The target is a VOC family protein from Rhizorhabdus.

Target sequence: MNNLLGGKFHQIAYVTADFDKGLEALRSAHGIERFLELRDIRFPIDRAGAVAHCHIALGRTGDLEIELIQPLSGAVDLYREPLGREGPLHFHHVAQRLDSLADLEALQATAKERGFAIPIDSESNGMTYFYADARATLGHYVEYIYGSPDYWAAVGAAIPEN

Starting minibinder sequence: MTKKELTIKAFAFLLYHQDWLSRKQLKKLFKEGLEEAKKLSQEDKQEVVDYLESELPKLLDDIRKMVKELIEKIKGS

Modelled complex:
């Protein structure tokens, strides 16, 4: 559990101040046109009741998932931080899938021991996940996710291919 | 993956995220899933119905009502 970048990378995520302009930039400049759009969603970001309110879009190109996030209200400071810069899209994080909850918990403990802040530590009915704030070293956040094979099969079926 | 399997897994995604999605979004996405389910054979529609019925006890009360309506629409197609 000593390699914080040893999981299965599957996602690159961007934040935007304007969801439709962000989607248009992905479409017109990069050819990514097909998205599952989850507008006005609310999800817990910790185990103490903090909730993020966002628009989220998800599209797949080959083995890579592209995520677009517009923070709207609530506990979204981590997603707003890059939005002071110019441009319709701002790189925010990469995401790794882990094979077990035990692996996820071991990596979280290692990240804390090495001094990384954990701005998100949460779960839903299908997954458990956290973010490590690696901006001081990598320049961005890193997301760590455990989900069951059935959960990932459902995700794979829902996200359109480009 | 078959169209029946894709339809079941797309519904599974929505049920996994019922606590994140607004009721308006759930209704919209259930309607899209219904249009895909309508294209299935009667045997495959029954498998989708069986899956959705198996999930009913796990659902929040108002989501359960929406899914019951969805089931009836699939059966009637």
């Amino acid at each position: 559990m000593n390699n914080l970048l040893g999981g299965k990378f599957h996602q690159i995520a961007y934040v935007t101040a304007d969801f439709d302009k962000g989607l248009e930039a992905l479409r017109s400049a990069h050819g990514i046109e097909r998205f599952l759009e989850l507008r006005d969603i609310r999800f817990p970001i910790d185990r103490a009741g903090a909730v993020a309110h966002c628009h989220i879009a998800l599209g797949r190109t080959g083995d890579l998932e592209i995520e677009l996030i517009q923070p709207l209200s609530g506990a979204v400071d981590l997603y707003r931080e890059p939005l002071g810069r110019e441009g319709p899209l701002h790189f925010h994080h990469v995401a790794q899938r882990l094979d077990s909850l035990a692996d996820l918990e071991a990596l979280q403990a290692t990240a804390k021991e090495r001094g990384f802040a954990i701005p998100i530590d949460s779960e839903s009915n299908g997954m458990t996940y956290f973010y490590a704030d690696a901006r001081a070293t990598l320049g961005h956040y890193v997301e760590y996710i455990y989900g069951s094979p059935d959960y990932w099969a459902a995700v794979g079926a829902a996200i359109p291919e480009n | 993956m078959t169209k029946k399997e894709l339809t079941i897994k797309a519904f599974a995604f929505l049920l996994y995220h019922q606590d994140w999605l607004s009721r308006k979004q759930l209704k919209k996405l259930f309607k899209e899933g219904l249009e895909e389910a309508k294209k299935l054979s009667q045997e495959d529609k029954q498998e989708v119905v069986d899956y959705l019925e198996s999930e009913l006890p796990k659902l929040l009360d108002d989501i359960r009502k929406m899914v019951k309506e969805l089931i009836e629409k699939i059966k009637g197609s």

All structures, and all verdicts on whether binding rises, falls or holds steady, are computed rather than measured.

Q: How does Phe13Arg, in the binder's first helix, compare with the starting design?

A: It is expected to reduce affinity greatly. Phe13 lies against the target's Leu36, Leu38, Ala154, Val155 and Ala158, whereas the mutant cannot be placed reliably. This nonpolar patch probably resists burying a charge. The starting design remains the template, meaning the best design so far, on which each mutant is built.

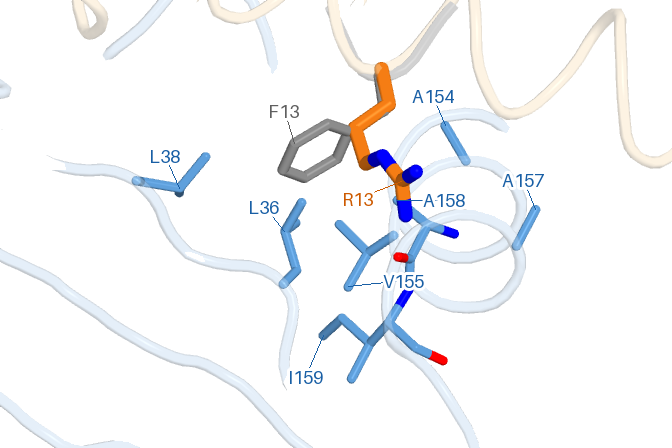
Phe13Arg is overlaid on the template's pose, with the old side chain gray, the new one orange, and target residues including Leu36, Leu38 and Val155 blue. Dashes in these pictures mark polar contacts in a single prediction; the text counts only contacts that most of the models share.

Q: What does Leu21Lys do in the loop after the binder's first helix?

A: A large drop in affinity is expected. Leu21 only grazes the target's Leu38 and Ile41, and with lysine no dependable binding arrangement emerges. Those hydrophobic neighbours may be poor company for a charged group.

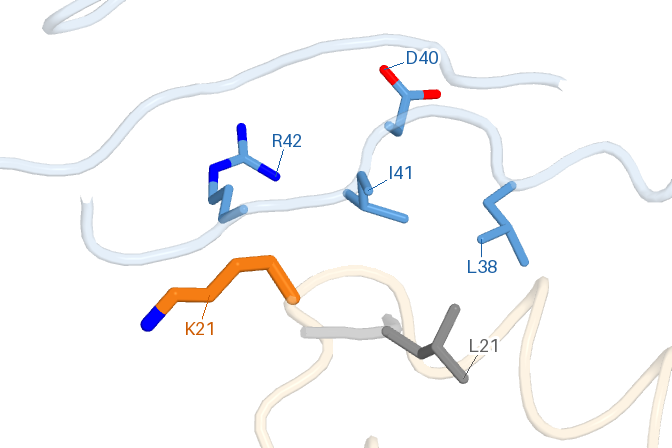
Leu21Lys is overlaid on the template's pose beside target Leu38 and Ile41.

Q: How does Lys9Tyr fare in the first helix?

A: This replacement is expected to enhance affinity greatly, and it enters the template. Lys9 rests on the target's Ala153 and Ala157, while tyrosine covers Ala153 and Ala154. Binder Trp20 also gains contact with target Pro44. A broad ring plausibly covers these small helical residues better than a flexible, charged chain.

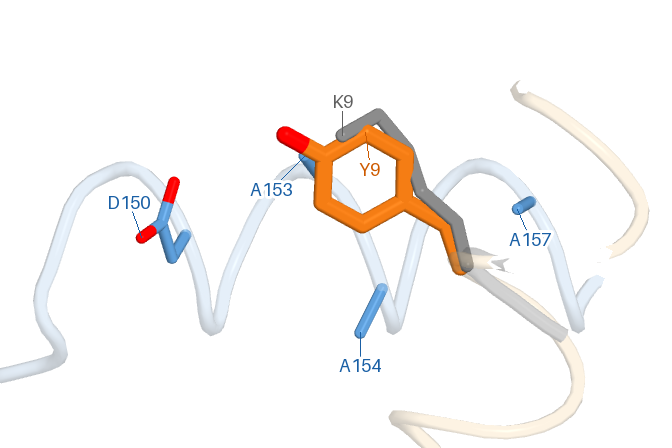
Lys9Tyr is shown with target Asp150, Ala153, Ala154 and Ala157.

Q: What follows from Trp20Asp, at the end of the first helix?

A: Reduced affinity is expected. Aspartate keeps the backbone-to-backbone hydrogen bond with target Arg42, but trades tryptophan's contacts with Phe43, Pro44, Ser124, Met127 and Tyr129 for contact with Ile41 and a hydrogen bond to Asn125. Binder His17 shifts from target Tyr151 to Asn125, and binder Leu21 settles against target Ile41. The gains apparently fall short of the losses.

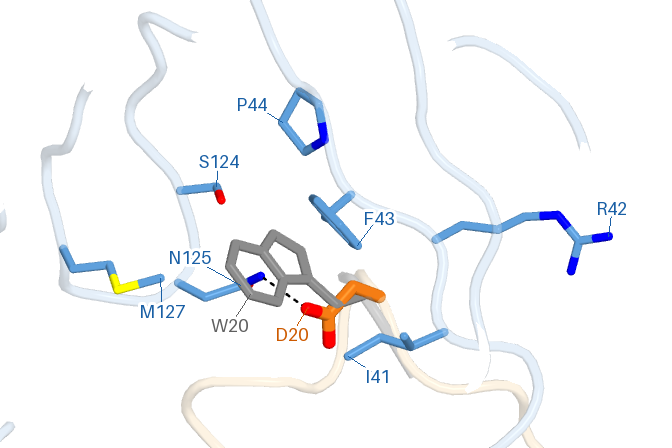
Trp20Asp is shown with target Ile41, Arg42, Phe43, Asn125 and Met127.

Q: What about Met1Trp, at the binder's amino terminus?

A: The mutant is expected to have much lower affinity. Met1 merely brushes the target's Ala153 and Ala157, yet tryptophan leaves the binder's placement uncertain. Such light contacts do not explain so large an effect.

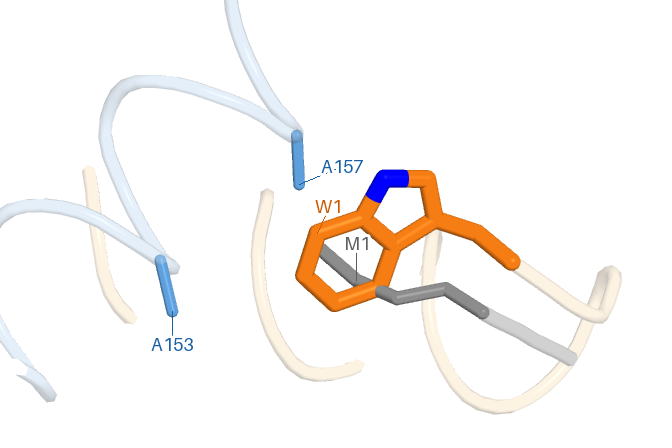
Met1Trp appears beside target Ala153 and Ala157.

Q: How does the first helix take Tyr16His?

A: Affinity is expected to fall sharply. Tyr16 spans the target's loop residues Asn125 and Gly126 and its helical Tyr151 and Ala154. The mutant yields no trustworthy complex, perhaps because the smaller, more polar ring cannot bridge those surfaces.

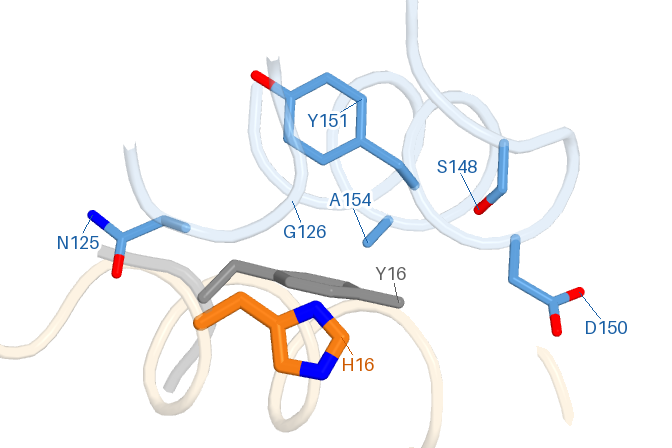
Tyr16His appears with target Asn125, Gly126, Tyr151 and Ala154.

Q: What is the effect of Ala10Thr, in the first helix?

A: It is expected to reduce affinity substantially. Alanine lightly touches target Ala157, threonine makes no consistent contact, and binder Trp20 loses target Pro44. A beta-branched residue may disturb the helix or its seating, though the contacts alone hardly account for the size of the loss.

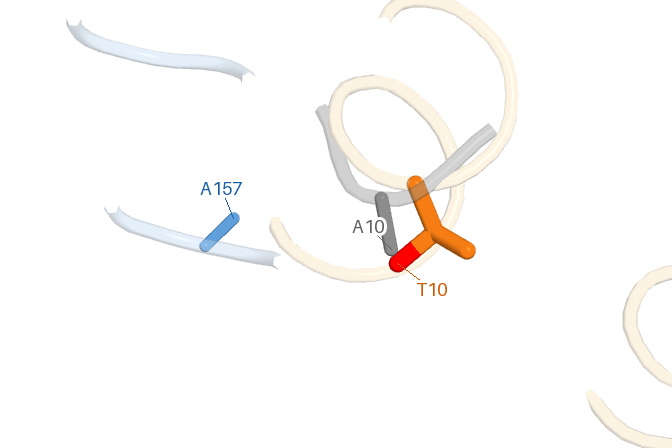
Ala10Thr is drawn beside target Ala157.

Q: What happens with Gln25Asp, in the binder's second helix?

A: A large gain in affinity is expected, so the replacement is carried forward. Glutamine only skims the target's Leu38 and Arg39, while aspartate hydrogen-bonds to the Arg39 backbone. Binder Trp20 and Leu21 now meet target Ile41, and binder Leu29 meets target Leu36. The shorter polar side chain seems to let the binder sit closer along this strand.

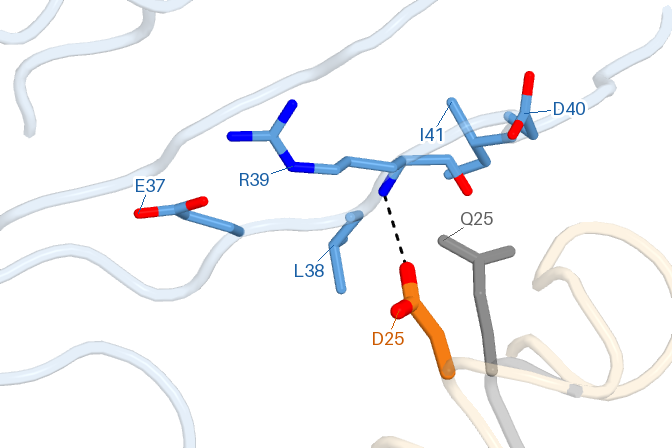
Gln25Asp is drawn with target Leu38, Arg39 and Ile41.

Q: How does Tyr9Val, in the first helix, compare?

A: Valine is expected to reduce affinity greatly. In the current template, Tyr9 lies on the target's Asp150, Ala153 and Ala154 and hydrogen-bonds to Asp150. The mutant has no reliable placement, plausibly because valine lacks both the ring's reach and its hydroxyl.

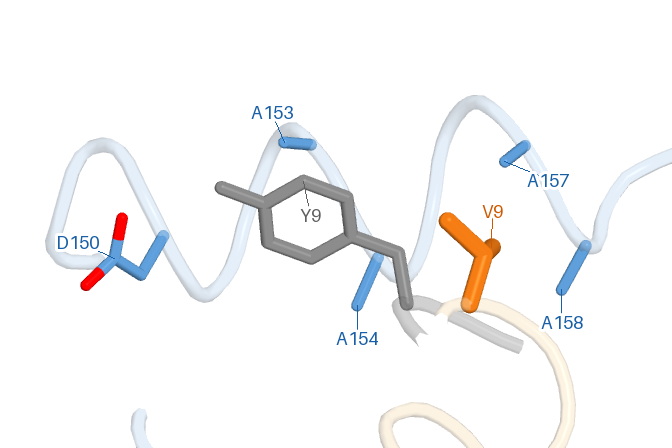
Tyr9Val is shown with target Asp150, Ala153 and Ala154.

Q: What does the first-helix replacement Phe13Arg do now that the template carries Tyr9 and Asp25?

A: Again, a steep reduction in affinity is expected. Phe13 still joins the target's Leu36 and Leu38 to Ala154, Val155 and Ala158, and arginine again leaves the complex uncertain. Gains elsewhere apparently cannot offset a charge in this hydrophobic patch.

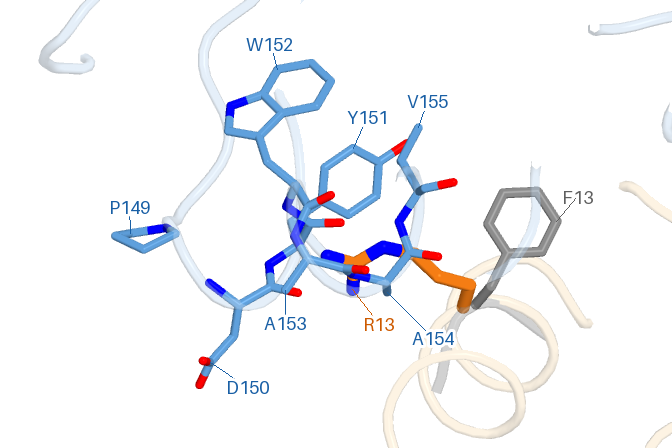
Phe13Arg is overlaid on the template's pose, with target Pro149 through Val155 drawn.

Q: How does Ser22Arg fare in the binder's loop?

A: Much weaker affinity is expected. Serine touches target Asp40 and hydrogen-bonds to the Arg39 backbone. Arginine keeps the Asp40 contact and adds a salt bridge to it, but gives up the backbone bond. Binder Trp20 also loses target Pro44 and Tyr129, and binder Met1 loses target Ala153. Accommodating the long side chain may cost more than the charge pair returns.

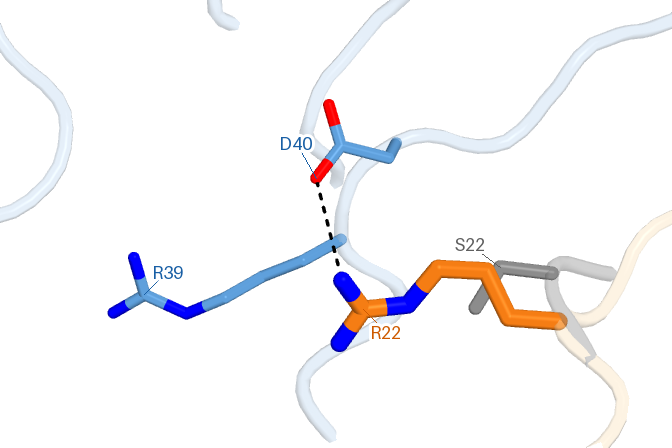
Ser22Arg appears with target Arg39 and Asp40.

Q: What comes of Asp25Ser, in the second helix?

A: Affinity is expected to stay about the same, and the template keeps aspartate. Both residues hydrogen-bond to the backbone of target Arg39, suggesting that a short polar side chain matters more here than a negative charge.

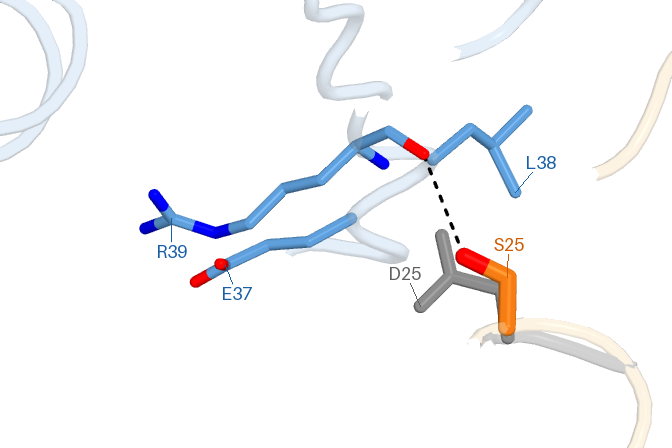
Asp25Ser appears with target Glu37, Leu38 and Arg39.

Q: What does Tyr16Arg do in the first helix?

A: This mutant is expected to lose a great deal of affinity. Tyrosine fits against the target's Asn125, Gly126, Tyr151 and Ala154, but arginine gives no convincing bound structure. Length alone seems unable to stand in for an uncharged aromatic ring.

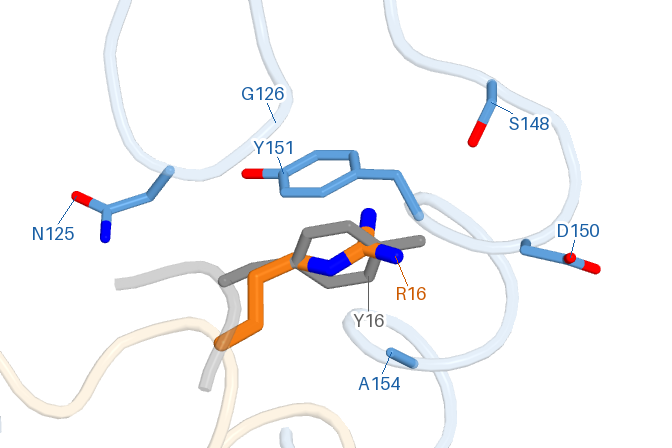
Tyr16Arg is drawn with target Asn125, Gly126, Asp150 and Tyr151.

Q: And Tyr16Met, at the same position?

A: It too is expected to reduce affinity sharply. Methionine retains the target's Tyr151 and Ala154 and makes a backbone hydrogen bond to Asn125, but no longer nestles against the Asn125 and Gly126 loop. Binder His17 loses its hydrogen bond and packing with target Tyr151, and binder Met1 leaves target Ala153, although binder Trp20 gains a hydrogen bond to target Ser124. Hydrophobicity without tyrosine's shape appears insufficient.

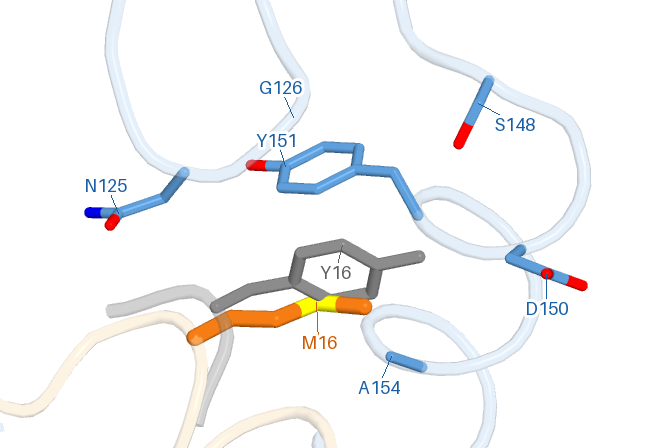
Tyr16Met is drawn with target Asn125, Gly126, Tyr151 and Ala154.

Q: How does the binder's loop take Leu21Ile?

A: Isoleucine is expected to enhance affinity and joins the template. Leucine by now contacts the target's Leu38 and Ile41, whereas isoleucine contacts only Leu38, so the contacts do not explain the gain. Its branching may steady the loop while keeping the position nonpolar.

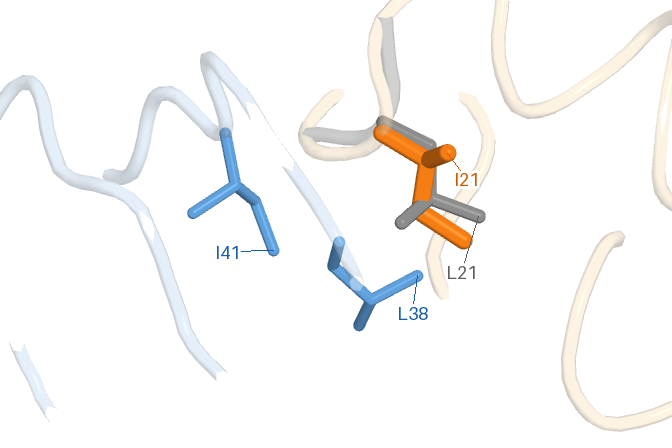
Leu21Ile is shown beside target Leu38 and Ile41.

Q: What is the effect of Tyr16Thr, in the first helix?

A: A severe loss of affinity is expected. Where tyrosine reaches the target's Asn125, Gly126, Tyr151 and Ala154, the threonine mutant cannot be positioned with confidence. Its side chain is probably too short to span loop and helix.

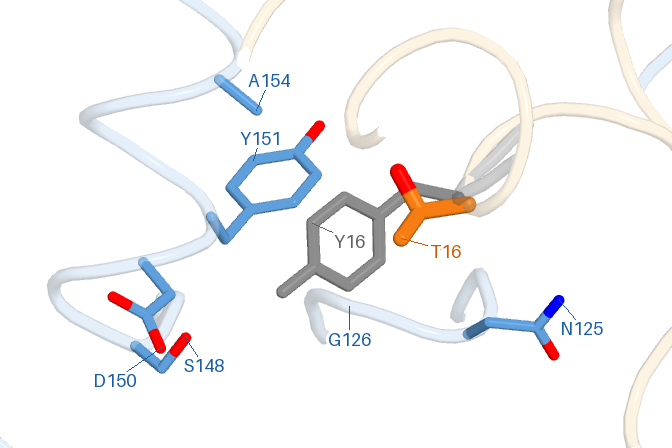
Tyr16Thr is overlaid on the template's pose near target Asn125, Gly126 and Tyr151.

Q: What happens with Asp25Leu, in the second helix?

A: The replacement is expected to reduce affinity. Leucine leans on target Leu38, but its side chain cannot hydrogen-bond to the Arg39 backbone, and binder Ile21 loses its own contact with Leu38. The mutant seems to sacrifice a polar anchor for packing that a neighbour already supplies.

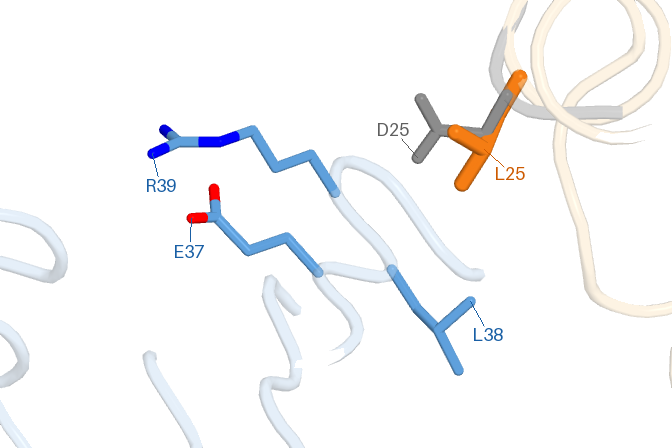
Asp25Leu is shown with target Glu37, Leu38 and Arg39.

Q: How does Trp20Phe fare at the end of the first helix?

A: Affinity is expected to drop steeply. Phenylalanine preserves the backbone bond to target Arg42, adds packing there, and still touches Ile41, Phe43, Pro44 and Ser124, but misses Met127 and Tyr129. Aspartate misses those residues too, which suggests that tryptophan's reach matters more than aromatic character alone.

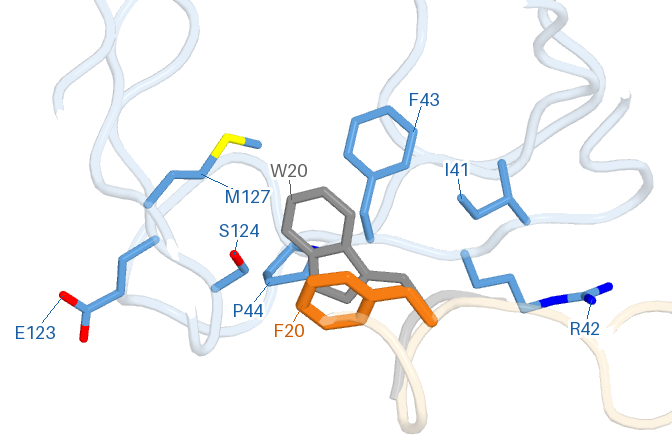
Trp20Phe appears with target Ile41, Arg42, Phe43, Pro44, Ser124 and Met127.

The best design overall carries Lys9Tyr, Leu21Ile and Gln25Asp, and is expected to have much higher affinity than the start.

Final sequence: MTKKELTIYAFAFLLYHQDWISRKDLKKLFKEGLEEAKKLSQEDKQEVVDYLESELPKLLDDIRKMVKELIEKIKGS

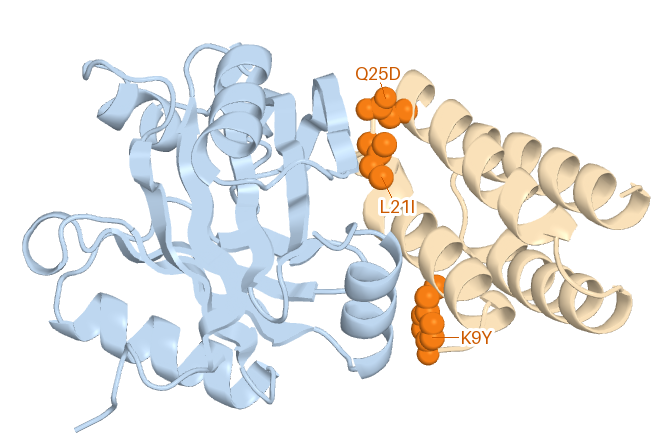
The whole final complex is shown with the target pale blue, the binder pale orange, and side chains that differ from the start as orange spheres.

Against this target, the predictions favor an aromatic face on the binder's first helix. Tyr9 covers the target helix around Asp150, Phe13 fills the nonpolar patch around Leu36, Leu38 and Val155, and Tyr16 bridges the Asn125 loop and Tyr151. Binder Trp20 bonds to the backbone of target Arg42 while reaching Met127 and Tyr129. Binder Leu6, His17 and Leu29 contact target Ala157, Tyr151 and Leu36, respectively, though no replacement tests them.

Along the target strand from Leu38 to Asp40, the predictions favor a nonpolar residue at binder position 21, preferably isoleucine, serine over arginine at 22, and a short hydrogen-bonding side chain, aspartate or serine, at 25. They disfavor positive charge at 13 or 21, smaller or nonaromatic substitutes at 9, 16 and 20, and the bulkier Trp1 and Thr10, even though those last positions scarcely touch the target.